Engineer: The target is a Streptomyces winged helix-turn-helix domain-containing protein, possibly just one domain: MRSDGLMRLLGRTRASVLTQVARHRTQTTSDVANATGITLPSASYQLGVLRDGGLVASRRAGQYVQHSLTALGHRLLDADTGDAIGFRRDTEALV

The starting antibody Fv, numbered sequentially along each chain, is: VH: QVQLVESGPGRVKPSQTLSLTCTVSGDSISSILYVWNWIRQPAGKELEWIGRIFYNEVTKYNPSLKSRVTISVDRSKNEFSLTLNSVTAADTAVYFCGRGFLDNALDYWGQGTLVTVSS VL: AIQMTQSPSTLSASVGDRVTITCRASQDIEDMLAWYQQKPGKAPKLLIYDADSLASGVPTRFSGSGSGTEFTLTISSLQPDDFASYYCQQPFGPWTFGRGTKVEIK

A model of the two together, with the target as the first chain:
Amino acid sequence: MRSDGLMRLLGRTRASVLTQVARHRTQTTSDVANATGITLPSASYQLGVLRDGGLVASRRAGQYVQHSLTALGHRLLDADTGDAIGFRRDTEALV
Amino acid sequence: QVQLVESGPGRVKPSQTLSLTCTVSGDSISSILYVWNWIRQPAGKELEWIGRIFYNEVTKYNPSLKSRVTISVDRSKNEFSLTLNSVTAADTAVYFCGRGFLDNALDYWGQGTLVTVSS
Amino acid sequence: AIQMTQSPSTLSASVGDRVTITCRASQDIEDMLAWYQQKPGKAPKLLIYDADSLASGVPTRFSGSGSGTEFTLTISSLQPDDFASYYCQQPFGPWTFGRGTKVEIK
């Protein structure tokens, strides 16, 4: 249910990445890449866009960067994407 | 519904600064997760992405232009702007503004405005 | 930067023909590919996003396919309104566009 609406809103890959970040309190870029089946550069790019948009926060923990959802990221995932009104401005592009 | 309209001078002298404004109607430039883009197309040439600004004012620029480019917003006017410094004839192009969601494809484009760089 | 190689550069076709345009990325961009149509003096119009998703209001004769590095845009039965230039675009930053395919009347 969530994945179909989220895929239309974010695109298939980005939706998969955001969902994966939500599965644990923190994950490294490698964790995300491995779990979603994409390359490390692709995971880094996707996480970068999500971070720039305010959906993901990233923190250095030793020699690794760890990623987690922001409050906005949680709101997006918890919303029914067909009814995620605060994130939609073009009804045909989003639902 | 959503409309984007580019405005600015049609001609700029070499070495001066090109300044363009995109006026947005039917949507707010503050809408969460929306991204506002500038693209240009020299005559008979390929489209070139210039840069974008997110609703939260986070910017990213094409590395080939980064040293000369600034994109900014004026929320009170529901506009976003492009500034390109030190222009040359190579900067002559049709300039478009466009809307995306989270750096996705552009679903709305302005009609474009021709900027000619000449003495 | 990711290079987008689009072919053919020019394609002559007749109304009713099936037209296929290809786009190759210099590295894996998953399904993050958009197709745009542009007519002279006009802004590009989004046709396809995420490689195979049809944008709102676009006729169903347009379809896209592919993933990774190789992508196609197909027009199943070319109409007079379809004579235009077509561009692929990847957002796997920085954004780059293909050089375009001009579809001309035969």

How does it sit?

Analyst: The structures and binding effects here are computed predictions, not experimental findings. I prefix binder residues with VH or VL; unprefixed residues are the target's. VH covers a hydrophobic patch including Leu9, Leu55, Leu72 and Phe87, and meets Asp52 and Gly53. VL faces Arg12, Thr13, Ser42 and Tyr45.

Engineer: Do VL Asp31Phe, VL Met32Asn and VL Phe92Asn reduce affinity for the target?

Analyst: The aspartate bonds to Arg12 and Thr13, the methionine touches Tyr45, and the old phenylalanine rests against Ser42 and Tyr45. No, predicted affinity increases, making this the template for further mutations. VL Phe31 lies against Arg12, while VL Asn32 hydrogen-bonds to Thr13 and VL Asn92 to Gln46. Small amides may suit this polar surface, though the credit is shared.

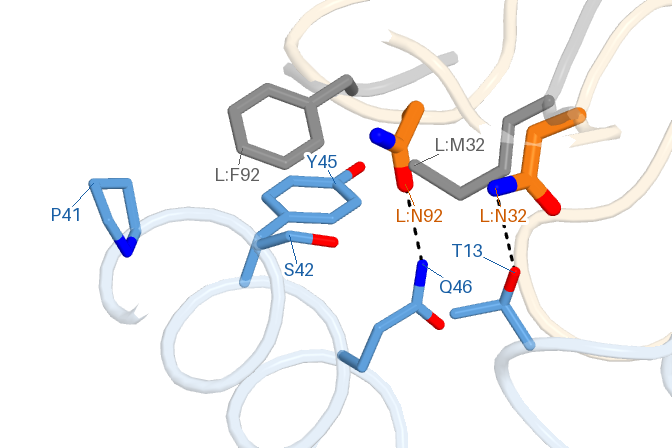
VL Phe92Asn and VL Met32Asn are shown with old side chains gray, new ones orange, and target residues, including Thr13 and Gln46, blue. Each close-up shows one of several predicted models, with close polar atoms joined by dashes; the text counts only contacts that most of the models share.

Engineer: What's the verdict on VH Leu33Phe and VH Leu102Tyr?

Analyst: The first leucine touches Gly53, Leu55, Leu72 and Phe87; the second, Leu10 and Leu55. Unfavourable, with much weaker predicted binding. The binder shifts, VH Phe33 meets Leu9, Leu76, Phe87 and Leu94, and VH Tyr102 adds a backbone bond to Arg14. The rings may be too bulky for the original fit.

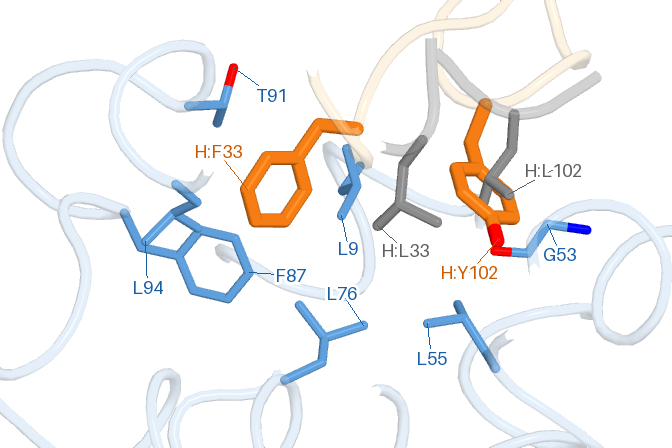
VH Leu102Tyr and VH Leu33Phe appear with target Leu9, Leu55 and Phe87.

Engineer: Is the variant with VH Tyr55Lys and VL Tyr49Phe going to bind worse?

Analyst: VH Tyr55 rests on Gly53 and hydrogen-bonds to its backbone; VL Tyr49, in the framework, touches Arg8. Yes, worse in the prediction. VL Phe49 still reaches Arg8, but the lysine finds no stable partner, so losing Gly53 is the likelier cause.

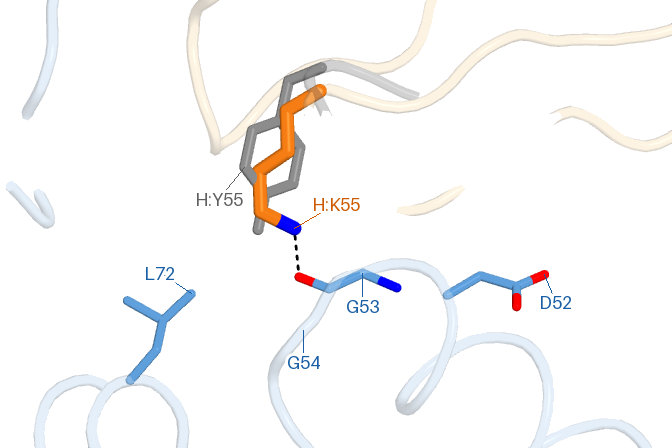
VH Tyr55Lys is drawn with target Asp52 and Gly53.

Engineer: Do VH Asp103Asn and VL Gly93Ser reduce affinity?

Analyst: The aspartate touches Val49, and both it and the glycine backbone hydrogen-bond to Tyr45. Yes, modelled affinity decreases. VH Asn103 moves to Arg8, Leu9 and Leu10, and VL Ser93 only grazes Tyr45. Giving up those bonds probably hurts.

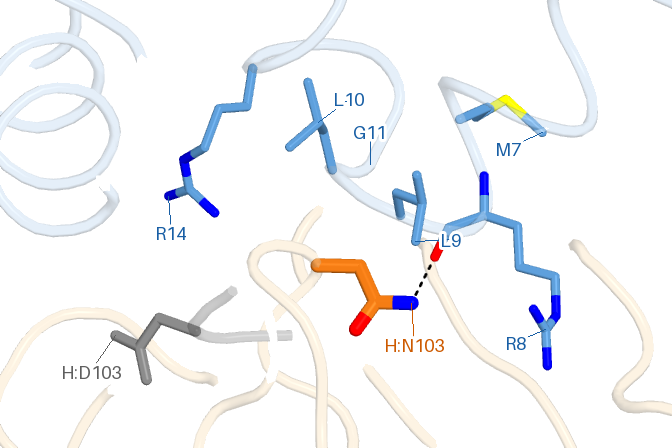
VH Asp103Asn appears with target Arg8, Leu9 and Leu10, the old binder overlaid on the new pose.

Engineer: What's the verdict on VH Leu33Met and VH Asn56Leu?

Analyst: VH Leu33 sits in the hydrophobic patch, and VH Asn56 bonds to the Asp52 backbone. Strongly unfavourable for predicted binding. The variant cannot be placed reliably, so its contacts are unknown, although a leucine side chain cannot supply that hydrogen bond.

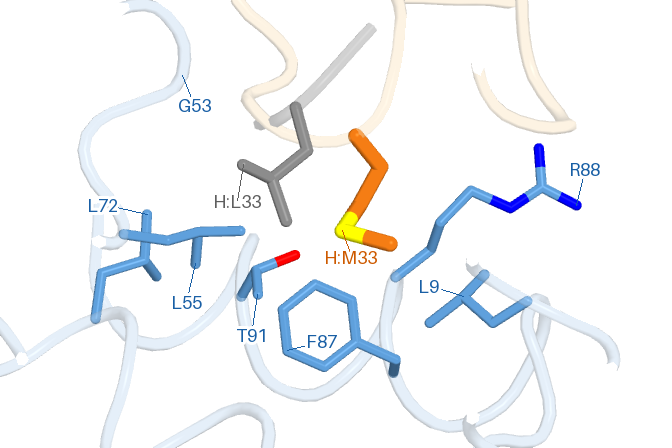
VH Leu33Met is overlaid on the template's pose, with target Leu55, Leu72 and Phe87.

Engineer: Will the variant with VH Ile32Leu, VH Leu102Glu and VL Pro91Thr bind worse?

Analyst: VH Ile32 touches Leu72, Thr91 and Val95, VH Leu102 meets Leu10 and Leu55, and VL Pro91 skims Arg14 and Tyr45. Yes, it is predicted to be far worse, with no dependable placement. A charge among leucines is plausibly costly, but that mutation isn't tested alone.

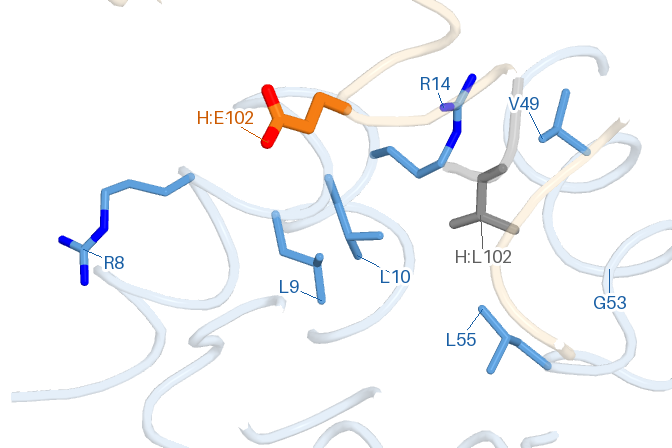
VH Leu102Glu is overlaid on the template's pose, with target Leu10, Val49 and Leu55.

Engineer: Do VH Ile32Ser and VL Phe31Asn reduce affinity?

Analyst: The isoleucine lies against Leu72, Thr91 and Val95, the phenylalanine against Arg12. Yes, predicted affinity falls sharply. No trustworthy arrangement emerges, so blaming the lost nonpolar surface is only an inference.

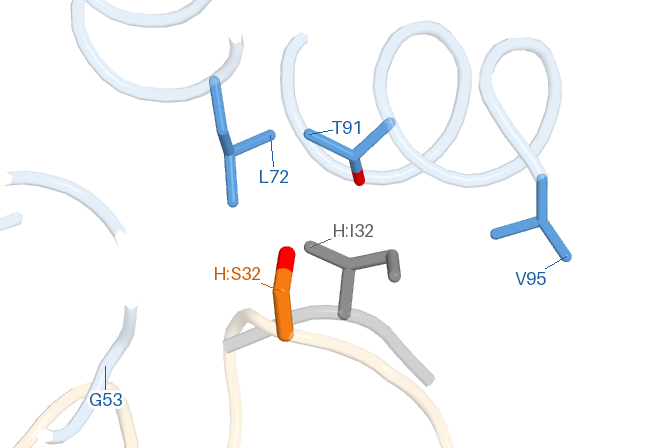
VH Ile32Ser is overlaid on the template's pose, with target Leu72, Thr91 and Val95.

Engineer: What's the verdict on VH Ser31Arg and VL Pro91Asn?

Analyst: The serine just brushes Glu92, the proline Arg14 and Tyr45. Favourable: predicted binding improves, and this becomes the template. Both new residues make only glancing contact. However, VH Asp103 gains a salt bridge to Arg14 and packing against Tyr45, while VH Lys60 replaces VH Arg52 at Asp52. The benefit may be indirect, through loop adjustment.

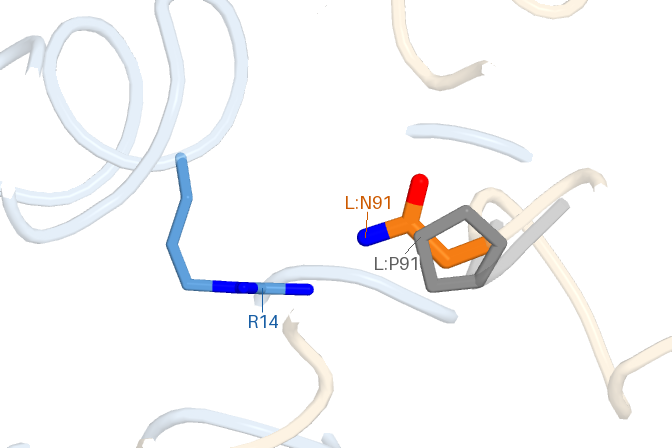
VL Pro91Asn is drawn with target Arg14.

Engineer: Is the variant with VH Tyr55Ser, VH Phe101Met and VL Asn92Leu going to bind worse?

Analyst: The tyrosine holds Gly53, the phenylalanine touches Leu9, and the asparagine bonds to Ser42 and Gln46. Yes, much worse, as modelled. The binder shifts: VH Ser55 has no lasting contact, VH Met101 meets Arg8 and Leu9, and VL Leu92 merely rests on Ser42. Lost hydrogen bonds probably contribute.

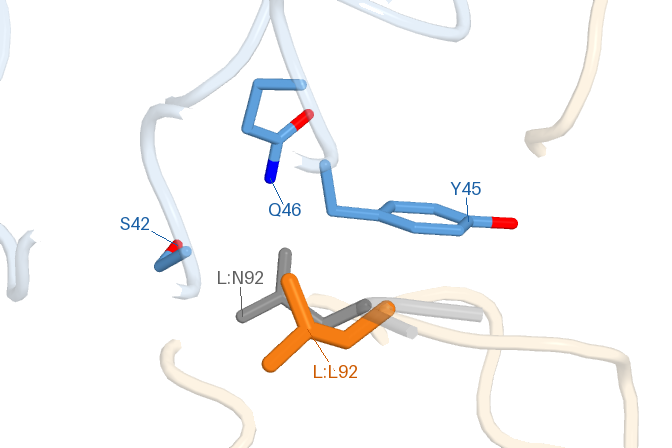
VL Asn92Leu appears with target Ser42, Tyr45 and Gln46.

Engineer: Do VH Tyr34Pro and VL Gly93Tyr reduce affinity?

Analyst: VH Tyr34 has no consistent partner in this template; the glycine backbone bonds to Tyr45. Yes, computed affinity drops steeply. VL Tyr93 trades that bond for packing. The proline makes no steady contact but may distort its loop, since neighbouring VH Leu33 leaves Leu55 and Leu72.

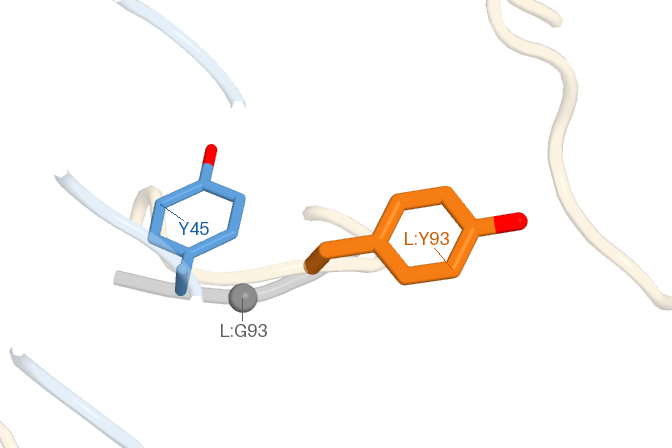
VL Gly93Tyr is drawn with target Tyr45.

Engineer: What's the verdict on VH Asp107Val, VL Glu30His and VL Gly93Leu?

Analyst: The aspartate has no regular target contact, the glutamate touches Ile38 and bonds to Ser42, and the glycine bonds to Tyr45. Unfavourable, with weaker predicted binding. VH Val107 stays unengaged, VL His30 keeps only Ile38, and VL Leu93 leans on Pro41 and Tyr45. Packing apparently fails to repay the lost hydrogen bonds.

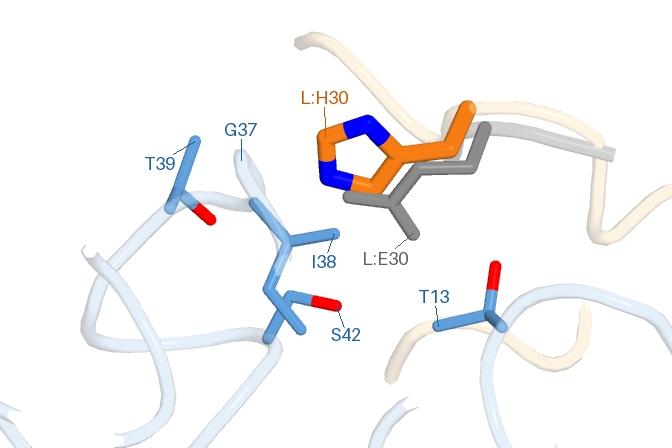
VL Glu30His appears with target Ile38 and Ser42.

Engineer: Will reverting with VL Phe31Asp and VL Asn91Pro make binding worse?

Analyst: The phenylalanine lies against Arg12; the asparagine grazes Arg14, Tyr45 and Gln46. Yes, worse by prediction, although VL Asp31 regains its bonds to Arg12 and Thr13, and the VL Pro91 backbone bonds to Tyr45. VH Asp103 loses its Arg14 salt bridge, which may matter more.

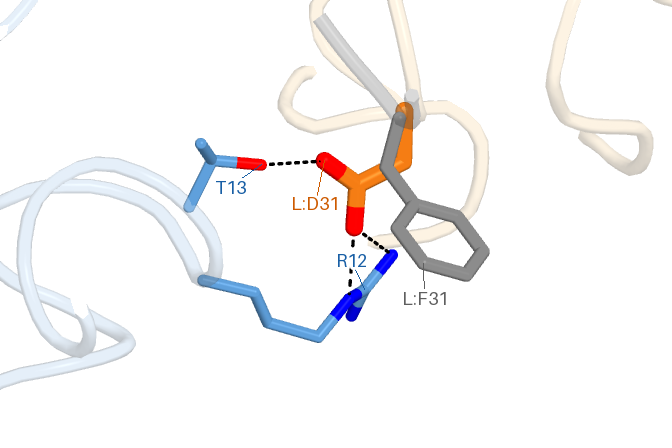
VL Phe31Asp is drawn with target Arg12 and Thr13.

Engineer: Do VH Ala105Gly and VL Asn92Phe reduce affinity?

Analyst: The alanine has no stable target partner, while the asparagine bonds to Ser42 and Gln46. Yes, expected affinity decreases. VL Phe92 touches Ser42 without either bond, like leucine in an earlier round. That suggests a polar preference, though glycine could also loosen the VH loop.

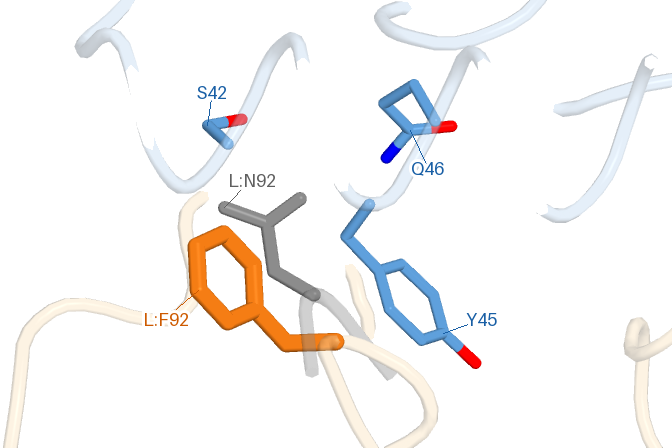
VL Asn92Phe appears with target Ser42, Tyr45 and Gln46.

Engineer: What's the verdict on VH Tyr34Leu and VH Phe101Val?

Analyst: The tyrosine lacks a steady contact, and the phenylalanine touches Leu9. Neutral: predicted binding is about unchanged, so the template stays. VH Leu34 remains unengaged, and VH Val101 reaches Leu9 and Leu94. A smaller hydrophobic group seems sufficient there.

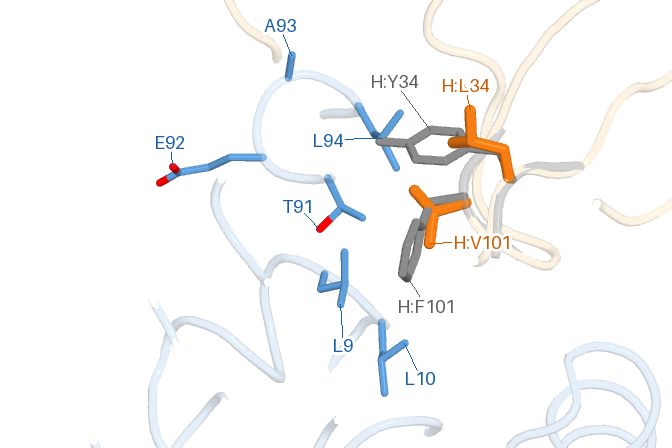
VH Phe101Val and VH Tyr34Leu appear with target Leu9 and Leu94.

Engineer: Is the variant with VH Asn104Asp, VL Tyr49His and VL Asn92Lys going to bind worse?

Analyst: VH Asn104 bonds to Arg14 and the Leu9 backbone, VL Tyr49 brushes Arg8, and VL Asn92 bonds to Ser42 and Gln46. Yes, far worse in the prediction, with no reliable structure to explain why. Swapping neutral amides for charges may disrupt both networks.

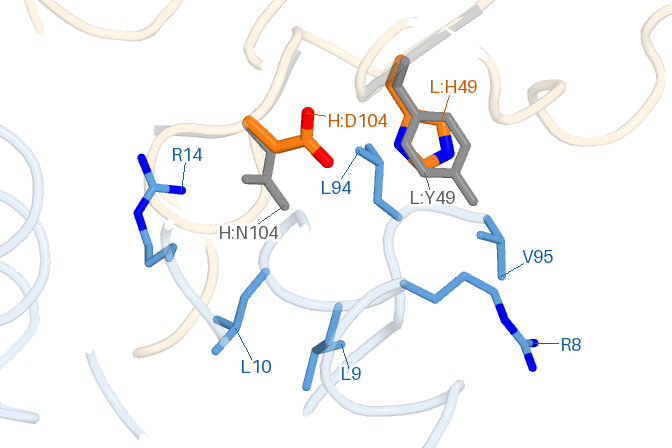
VH Asn104Asp and VL Tyr49His are overlaid on the template's pose, with target Arg8, Leu9 and Arg14.

Engineer: Do VH Asp103Glu, VL Asn32Gly and VL Gly93His reduce affinity?

Analyst: The aspartate engages Arg14, Tyr45 and Val49, the asparagine bonds to Thr13, and VL Gly93 to Tyr45. Yes, modelled affinity decreases. VH Glu103 keeps Tyr45 and Val49 but loses the salt bridge and approaches the similarly charged Asp52. VL Gly32 loses Thr13, and VL His93 only rests against Tyr45. Any of these could contribute.

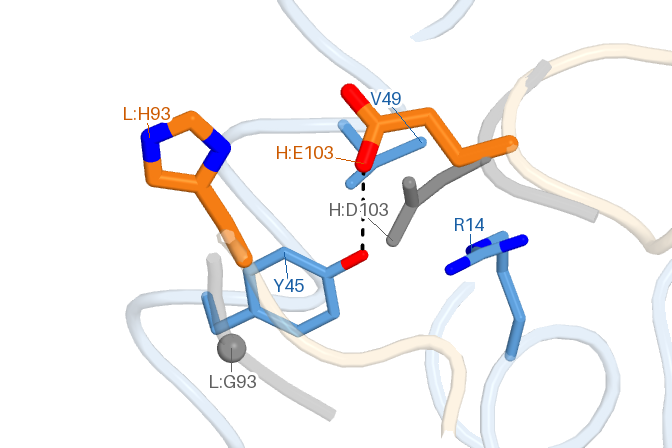
VH Asp103Glu and VL Gly93His appear with target Arg14, Tyr45 and Val49.

Engineer: Which design is best overall?

Analyst: The round-eight template, carrying VH Ser31Arg, VL Asp31Phe, VL Met32Asn, VL Pro91Asn and VL Phe92Asn. Its interface is confidently modelled, and its predicted binding is far better than the start's.

Its sequence is: VH: QVQLVESGPGRVKPSQTLSLTCTVSGDSISRILYVWNWIRQPAGKELEWIGRIFYNEVTKYNPSLKSRVTISVDRSKNEFSLTLNSVTAADTAVYFCGRGFLDNALDYWGQGTLVTVSS VL: AIQMTQSPSTLSASVGDRVTITCRASQDIEFNLAWYQQKPGKAPKLLIYDADSLASGVPTRFSGSGSGTEFTLTISSLQPDDFASYYCQQNNGPWTFGRGTKVEIK

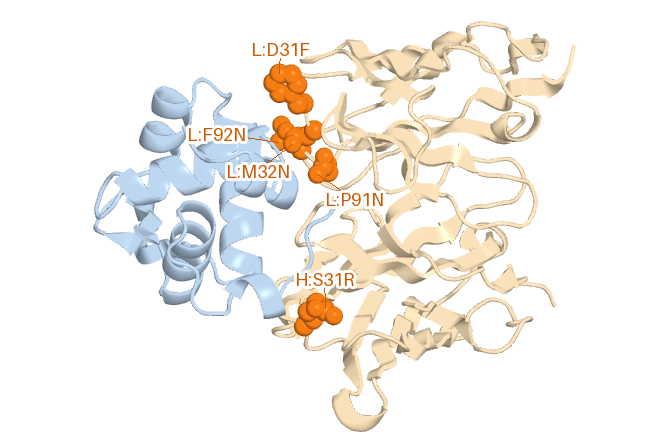
The whole complex shows the target pale blue, the binder pale orange, and side chains differing from the start as orange spheres.

Engineer: What does this target want from a binder?

Analyst: Mutations come in groups, so individual preferences are inferred. The predictions favour aliphatic VH Ile32, VH Leu33 and VH Leu102 on the hydrophobic patch, with VH Tyr55 and VH Asn56 bonding to the backbone at Gly53 and Asp52. VH Phe101 seems to tolerate a smaller hydrophobic replacement.

On the polar surface, they favour short hydrogen-bonding side chains: VH Asp103 and VH Asn104 at Arg14, VL Asn32 at Thr13, and VL Asn92 at Ser42 and Gln46. They also favour keeping VL Glu30, the pairing of VL Phe31 with VL Asn91, and VL Gly93 beside Tyr45. They argue against rings or charges in place of the patch-binding leucines, proline at VH position 34, and trading hydrogen bonds for bulk.